# Designing a minibinder against immunity protein Imm1

The target is the immunity protein Imm1 from Clostridiaceae, or possibly one domain of it. Its site combines an exposed β-strand edge, an adjoining sheet face, and a patch of acidic and aromatic residues.

Target sequence: MDFSSLVLMEKDIKTNQFIKEMGSFAVNEGAEYITKFYYDGEKVNIFFDTNRDVEEWEFYAIYDLFDGSAFEENGFILEEVDDEYNPTWVLKFDYIEEHNKMEEKIQLACEIIEEEMNKVFENIKNKEEEYKE

Starting 79-residue binder: MAKRKPSKKKTLYVPLSITVNYELNGEPFTNTFIFFVDGVEYEEDEEVDEEELIEEILEFAEEFVERFLKKVEEEVKKQ

This is the structural model for those sequences.
Amino acid sequence: MDFSSLVLMEKDIKTNQFIKEMGSFAVNEGAEYITKFYYDGEKVNIFFDTNRDVEEWEFYAIYDLFDGSAFEENGFILEEVDDEYNPTWVLKFDYIEEHNKMEEKIQLACEIIEEEMNKVFENIKNKEEEYKE
Amino acid sequence: MAKRKPSKKKTLYVPLSITVNYELNGEPFTNTFIFFVDGVEYEEDEEVDEEELIEEILEFAEEFVERFLKKVEEEVKKQ
């Protein structure tokens, strides 16, 4: 049997060092977009990007057209992450003690990430001229 | 609107994955664990001590595998 799991580590934000393993959580689709995953002592952080290098016009179009409403409707705080080469966001939510519920929350995040990424890439297909200088 | 996207930065290492292949009662298992430890970001001309970082990663991986196999053994004993 094959399993893939994301390992949640606690990170000390002051030193930028990981402290301890919090647990491992099974994932399926959408996890390929994740670039960082840690507990900061207050919130679980899931960073995700486009899972590929995008062109300059795509960078602006994706940030402009990405719809984050589903994340907020499902109890995630969504923020854009500045100074990244590709469009990047971070999801934040409170740590969940029960392993199965934490796992469901992470899987939900992955599902929404995949859905919204597919939508935004479809939505920008005709936008190159609009986002060029 | 003309704000440029940033230059691509180099990272000494990317997300770490550890794959453990084992058998329980003749049945094969493959478990892949994906870690998002902070990579070291550096400029193209910046010098990095790769050997020290590699040693840290290998020590981490060895300790993790030992803990995982201990957990598998404990679960089998609960049967």

All structures and outcomes here are computed predictions, and experiments might show different effects on binding.

Initially, the binder's third strand pairs with the backbone of target Met1, Phe3, Ser5 and Val7. Its helix lies beside target Glu21, and its N-terminal loop reaches the acidic patch. Each variant mutates the incumbent, the best binder so far, and its mutations carry forward only if it takes that place.

## The helix and the paired strand

Variant 1 makes Ala2→Ser and Phe64→Thr. Ala2 has no steady contact, while Phe64, in the helix, rests against target Glu21. The modelled interface improves, and this becomes the incumbent. Neither new residue holds a contact, but the binder shifts: its Arg4 gains a salt bridge to target Glu80 as its Lys5 leaves target Phe59 and Tyr85. The benefit may come from this repositioning.

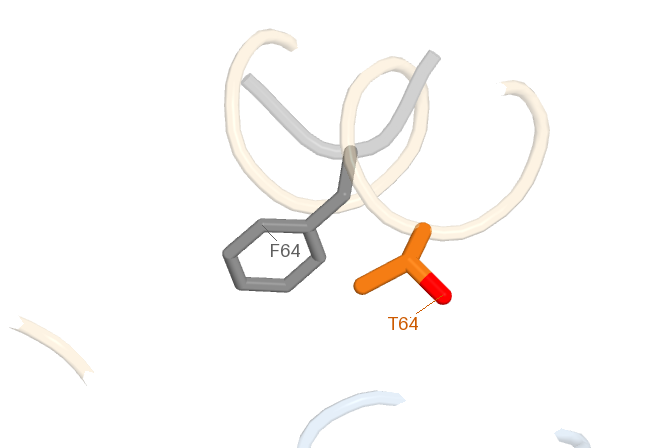
Phe64→Thr, with the old binder overlaid on the new pose, the old side chain gray and the new orange; target residues, blue elsewhere, are too distant to draw. The close-ups each come from a single predicted structure, whose polar contacts are dashed; the text goes by what most predictions agree on, which may be fewer bonds.

Variant 2 combines Thr30→Tyr, Asp38→Tyr and Phe60→Met. Thr30 pairs with target Met1 and Phe3, Asp38 bonds to target Lys11 and Asn16, and Phe60 has no steady partner. The calculation strongly disfavors the set and finds no reliable placement. Removing the charge that pairs with target Lys11 is one plausible cause.

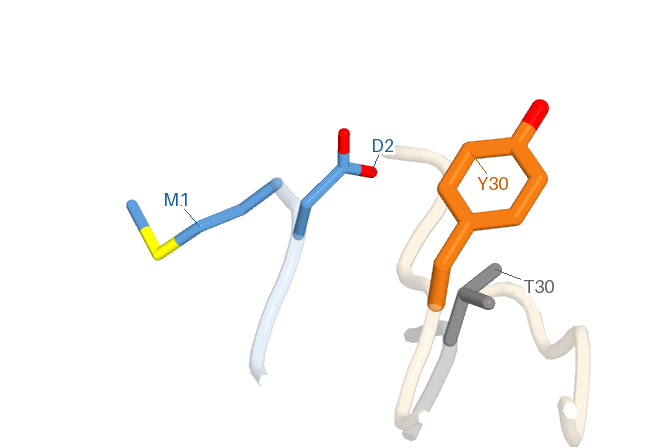
Thr30→Tyr beside target Met1 and Asp2.

Variant 3 carries Pro6→Glu, Lys10→Trp and Thr30→Ile. Pro6 lies against target Phe59 and Tyr60, Lys10 meets target Asp53 and Tyr85, and Thr30 pairs with the target strand. It is a poorer predicted binder. Ile30 preserves the backbone pairing, but Glu6 and Trp10 disengage and the pose moves. Adding an acid while removing a base probably suits the acidic patch badly.

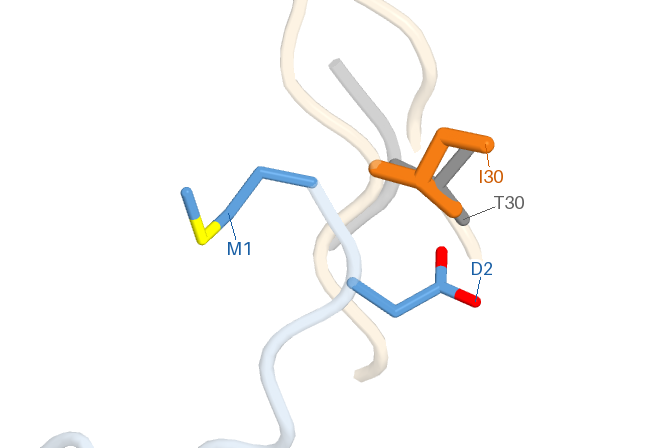
Thr30→Ile beside target Met1 and Asp2.

Variant 4 introduces Ser17→Glu, Asn31→Gln, Phe35→Met and Phe60→Tyr. Asn31 touches target Phe3 and Phe35 touches target Val7; the others lack steady contacts. The result is superior by the score, so all four are kept. The longer Gln31 adds a hydrogen bond to target Ser5, and flexible Met35 reaches target Met9 and Phe18. Either could contribute, while Glu17 and Tyr60 have no steady partners in this model.

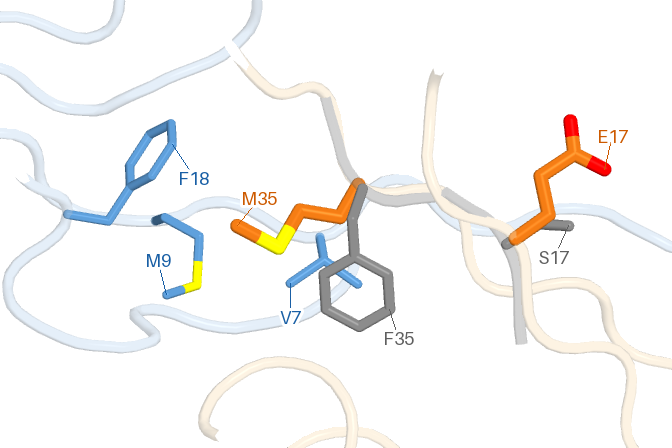
Phe35→Met and Ser17→Glu, with target Val7, Met9 and Phe18.

Variant 5 makes Phe29→Ala, Met35→Phe, Val65→Arg and Lys71→Ile. Phe29 covers target Met1, Met35 meets target Met9 and Phe18, Lys71 lies against target Glu21 and Gly23, and Val65 has no partner. The modelled interface deteriorates. Phe35 and Ile71 both reach target Val7, but Ala29 only grazes target Met1, suggesting a cost to uncovering that end of the strand.

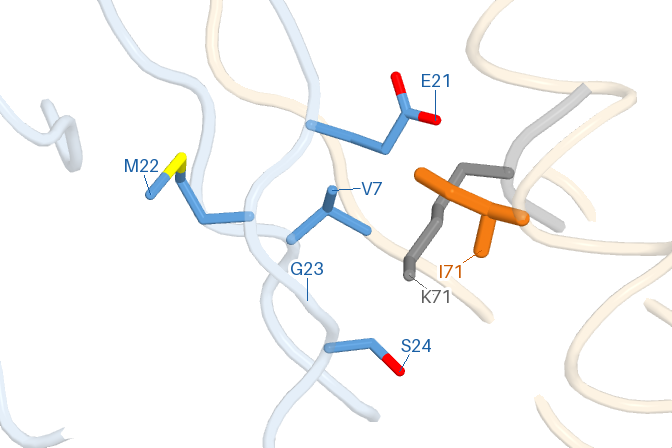
Lys71→Ile, with target Val7 and Glu21 through Ser24.

## The acidic patch and the binder's outer surface

Variant 6 combines Pro6→Tyr, Ser7→Leu, Gln31→Val and Thr64→Met. Pro6 contacts target Glu56, Phe59 and Tyr60, and Ser7 pairs with the backbone of target Glu84. Gln31 bonds to target Ser5, while Thr64 now touches target Phe18. The set is predicted to be very harmful, leaving no dependable pose. Bulkier loop residues may crowd the patch, and valine cannot supply glutamine's side-chain hydrogen bond.

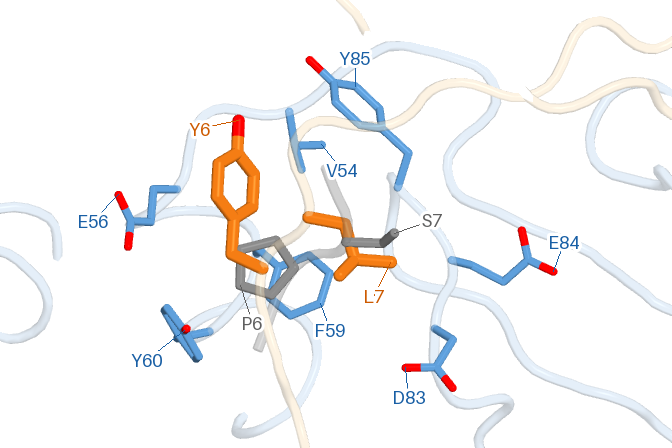
Pro6→Tyr and Ser7→Leu, with target residues including Phe59, Tyr60, Asp83 and Glu84.

Variant 7 carries Lys9→Tyr, Lys10→Ile, Glu44→Leu and Thr64→Phe. The first three all touch target Tyr85, Lys9 only faintly; Lys10 also pairs with target Asp53, and Thr64 meets target Phe18. It is a much poorer predicted binder. Phe64 retains its neighbor, but the other three lose theirs. Hydrophobic bulk apparently cannot replace the polar contacts around target Asp53 and Tyr85.

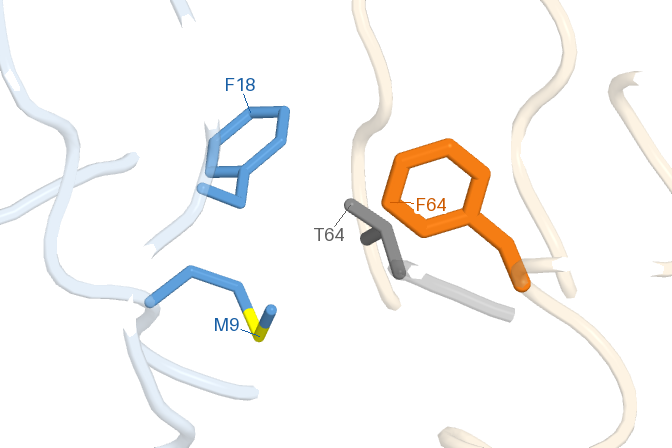
Thr64→Phe beside target Met9 and Phe18.

Variant 8 introduces Leu12→Lys in the first strand and Glu55→Lys and Val76→Glu in the helix, all at positions without steady target contact. The calculation favors it, making it the incumbent. The new residues also stay clear of the target. Elsewhere, binder Phe29 gains target Phe3, binder Glu56 gains target Phe18, and binder Met35 moves to target Val7. No direct contact explains the gain.

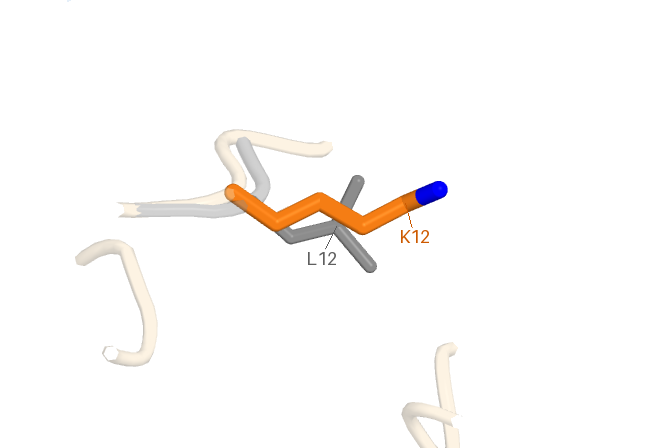
Leu12→Lys, with no target residue near enough to draw.

Variant 9 makes Pro6→Arg, Phe29→Tyr, Gln31→Asn and Thr64→Ile. Pro6 sits on the target helix around Phe59, Phe29 and Gln31 share target Phe3, and Thr64 now hydrogen-bonds to target Glu21. This variant is inferior by the score. Arg6 bonds to the backbone of target Val54 and Tyr85, and Tyr29 preserves its packing. However, Asn31 loses target Phe3 and Ile64 loses the hydrogen bond, which may outweigh the loop's gains.

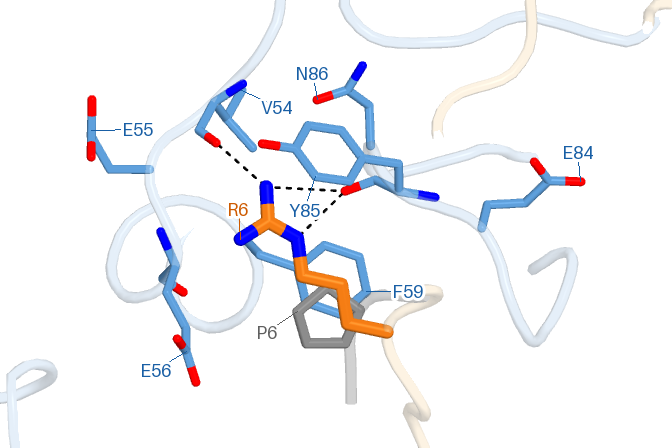
Pro6→Arg, with target residues including Val54, Phe59 and Tyr85.

## The strand edge and the sheet face

Variant 10 pairs Phe29→Lys with Glu63→Gln. Phe29 covers target Met1 and Phe3, whereas Glu63 has no steady contact. The modelled interface deteriorates sharply. Gln63 just brushes target Glu21, Lys29 disengages, and binder Thr30 loses its backbone bond to target Met1. The aromatic ring probably helps hold the end of the paired strands together.

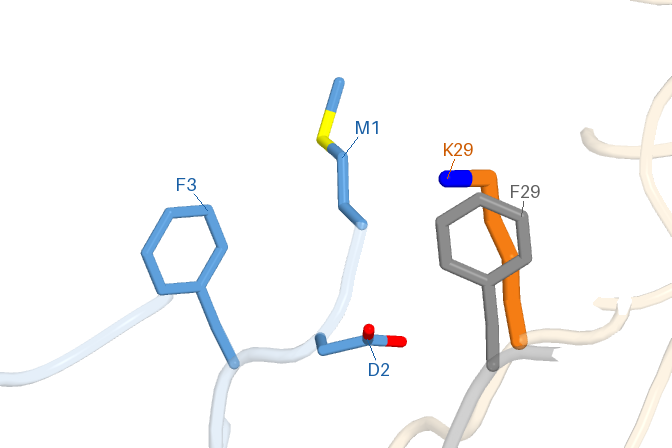
Phe29→Lys beside target Met1, Asp2 and Phe3.

Variant 11 combines Arg4→Asn, Thr30→Ile, Phe33→Ile and Tyr60→Phe. Arg4 forms a salt bridge with target Glu80, Thr30 pairs with the strand edge, and Phe33 covers target Ser5, Val7 and Ser24. Tyr60 now lies on the sheet, bonding to the backbone of target Phe18 and Ile19. The calculation heavily disfavors this combination. Asn4 trades the salt bridge for a hydrogen bond, Ile30 loses its pairing with target Phe3, Ile33 makes scant contact, and Phe60 lacks tyrosine's hydrogen bonds. Any of these losses could matter.

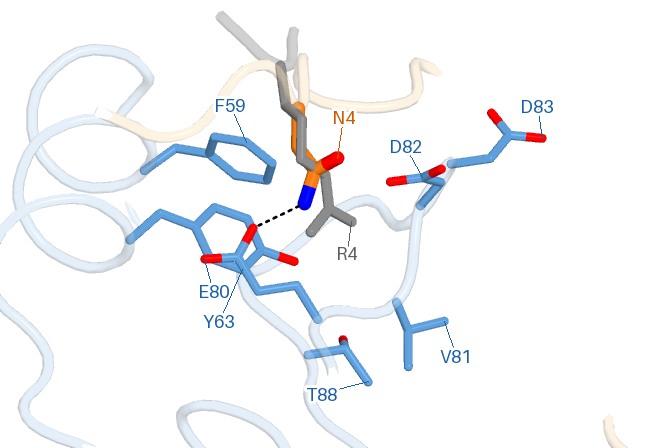
Arg4→Asn, with target residues including Phe59, Tyr63, Glu80 and Asp82.

Variant 12 carries Gln31→Lys, Val37→Leu and Tyr60→Leu. Gln31 contacts target Phe3 and Ser5, while Val37 and Tyr60 both press against target Phe18. It is far inferior by the score. Lys31 keeps only the bond to target Ser5, and both leucines merely skim target Phe18. This surface seems to require a matching shape as well as hydrophobicity.

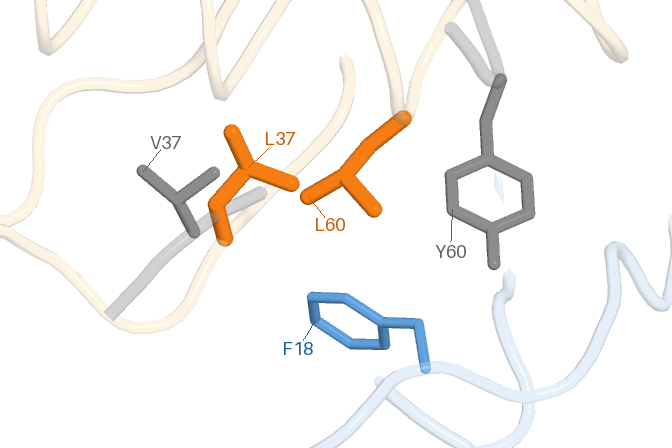
Tyr60→Leu and Val37→Leu near target Phe18, with the old binder overlaid on the new pose.

Variant 13 makes Leu53→Ile and Ile57→Tyr in the helix. Leu53 has no steady partner; Ile57 rests on target Met9 and Phe18. The pair is predicted to be harmful. Tyr57 retains only target Phe18, which loses contact with binder Val37 and Glu56. The larger ring may displace its neighbors.

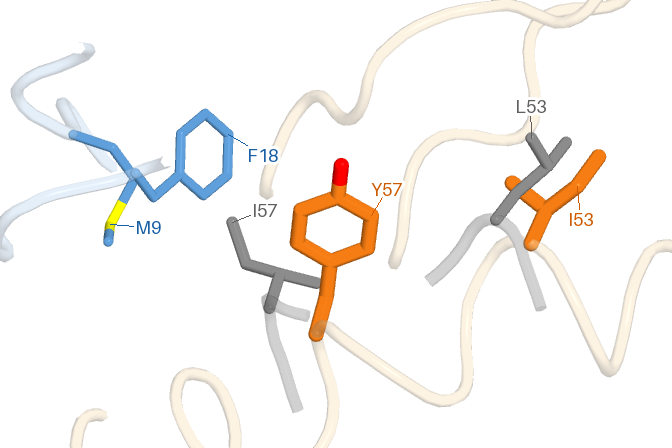
Ile57→Tyr and Leu53→Ile, with target Met9 and Phe18.

Variant 14 introduces Lys9→Tyr, Glu56→Met and Ile57→Phe. Lys9 grazes target Tyr85, Glu56 bonds to the backbone of target Phe18, and Ile57 meets target Met9 and Phe18. A much poorer predicted binder results. Tyr9 remains marginal, both mutated helix positions lose contact, and binder Tyr60 leaves target Met9. Again an aromatic residue at position 57 accompanies disrupted packing, though its effect is not isolated.

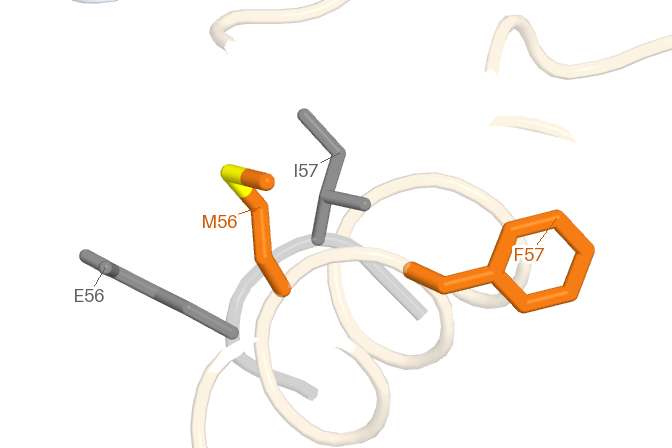
Glu56→Met and Ile57→Phe, with the old binder overlaid on the new pose and no target residue near enough to draw.

## The paired strand and the flanking loops

Variant 15 combines Ser2→Leu, Lys10→Met and Gln31→Phe. Ser2 has no steady partner, Lys10 engages target Asp53 and Tyr85, and Gln31 contacts target Phe3 and Ser5. The modelled interface deteriorates greatly. Met10 disengages, Phe31 keeps only target Phe3, and binder Lys3 takes over from Arg4 at target Glu80. Losing the salt bridge to target Asp53 and the hydrogen bond to target Ser5 probably contributes.

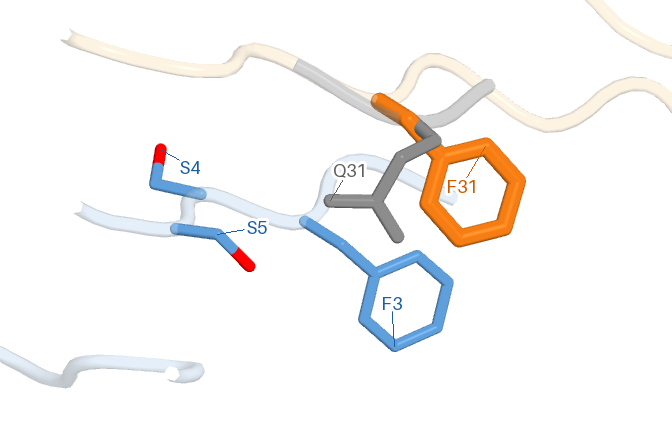
Gln31→Phe beside target Phe3, Ser4 and Ser5.

Variant 16 pairs Thr32→Trp with Asp38→His. Thr32 makes backbone bonds to target Phe3 and Ser5, and Asp38 engages target Lys11 and Asn16. The pair is strongly disfavored by the calculation, which yields no trustworthy pose. Tryptophan may obstruct strand pairing, or losing the acid may be costly, as suspected in variant 2.

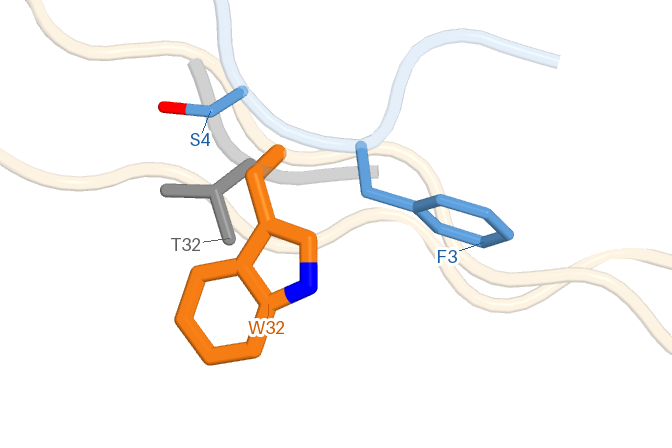
Thr32→Trp beside target Phe3 and Ser4.

Variant 17 makes Pro6→Arg, Asn21→Asp, Asp45→Gly and Leu53→Ile. Only Pro6 has steady contacts, with target Glu56, Phe59 and Tyr60. This is a better predicted binder and becomes the incumbent. Arg6 bonds to the backbone of target Val54 and Tyr85 and lies against target Phe59, while binder Arg4 and Lys5 gain hydrogen bonds nearby. Arginine plausibly suits this acidic, aromatic patch. Its similar contacts in variant 9 suggest that the accompanying mutations decide the difference between the two outcomes.

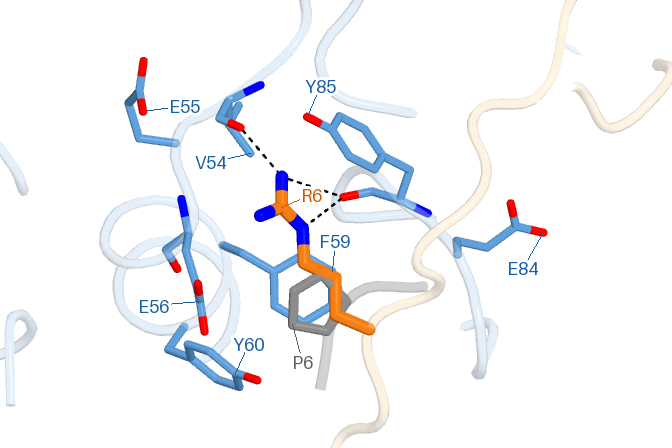
Pro6→Arg, with target residues including Val54, Glu56, Phe59, Tyr60 and Tyr85.

Variant 18 carries Arg4→Val, Lys10→Arg, Met35→Tyr and Phe36→Met. Arg4 forms salt bridges with target Asp64 and Glu80, and Lys10 with target Asp53. Met35 touches target Val7, while Phe36 covers target Leu6 and Ile34 through Phe37. Together the mutations are predicted to be very harmful. Arg10 and Met36 preserve their partners, and Tyr35 adds a bond to target Glu21. Val4 cannot form salt bridges, however, and binder Phe33, Ile57 and Tyr60 each lose some packing, which may explain the decline.

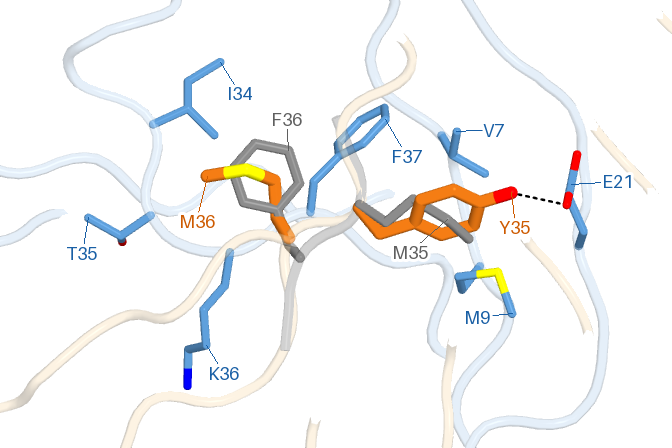
Phe36→Met and Met35→Tyr, with target Val7, Met9, Glu21 and Ile34 through Phe37.

## The whole interface

The best design is variant 17, which also inherits the mutations of variants 1, 4 and 8. It is a far better predicted binder than the starting design.

Final sequence: MSKRKRSKKKTKYVPLEITVDYELNGEPFTQTFIMFVDGVEYEEGEEVDEEEIIKEILEYAEETVERFLKKVEEEEKKQ

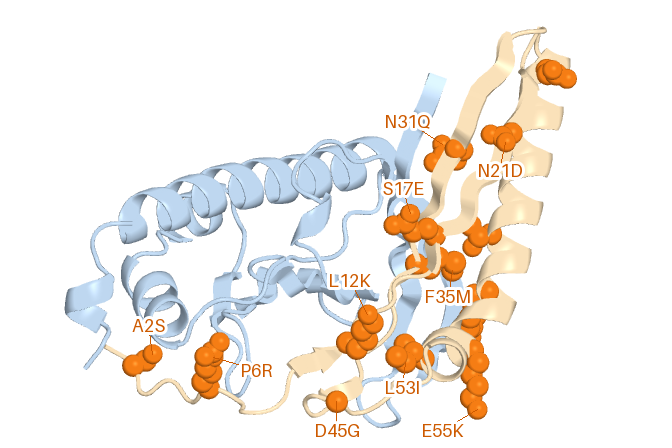
The final complex, with the target pale blue, the binder pale orange, and side chains that differ from the start as orange spheres.

Because every variant changes several residues, preferences at single positions remain inferences. The predictions favor a binder strand that pairs with the target's edge through positions 30, 32 and 34. Along it, they favor aromatic packing at 29 and 33 and a glutamine at 31 that reaches both target Phe3 and Ser5. Binder Met35 and Phe36 extend the hydrophobic contact, and an acid at 38 meets target Lys11.

Around target Met9 and Phe18, the favored binder residues are compact Val37 and Ile57, with Glu56 alongside and Tyr60 supplying both a ring and a hydroxyl. Polar Thr64 and basic Arg67 complement target Glu21. At the acidic patch, the predictions favor positive side chains at binder positions 4 and 10 and, with less certainty, 6.

The calculation disfavors combinations that remove those salt bridges, strip the ring from binder position 29 or 60, or put large aromatic residues at 32 or 57.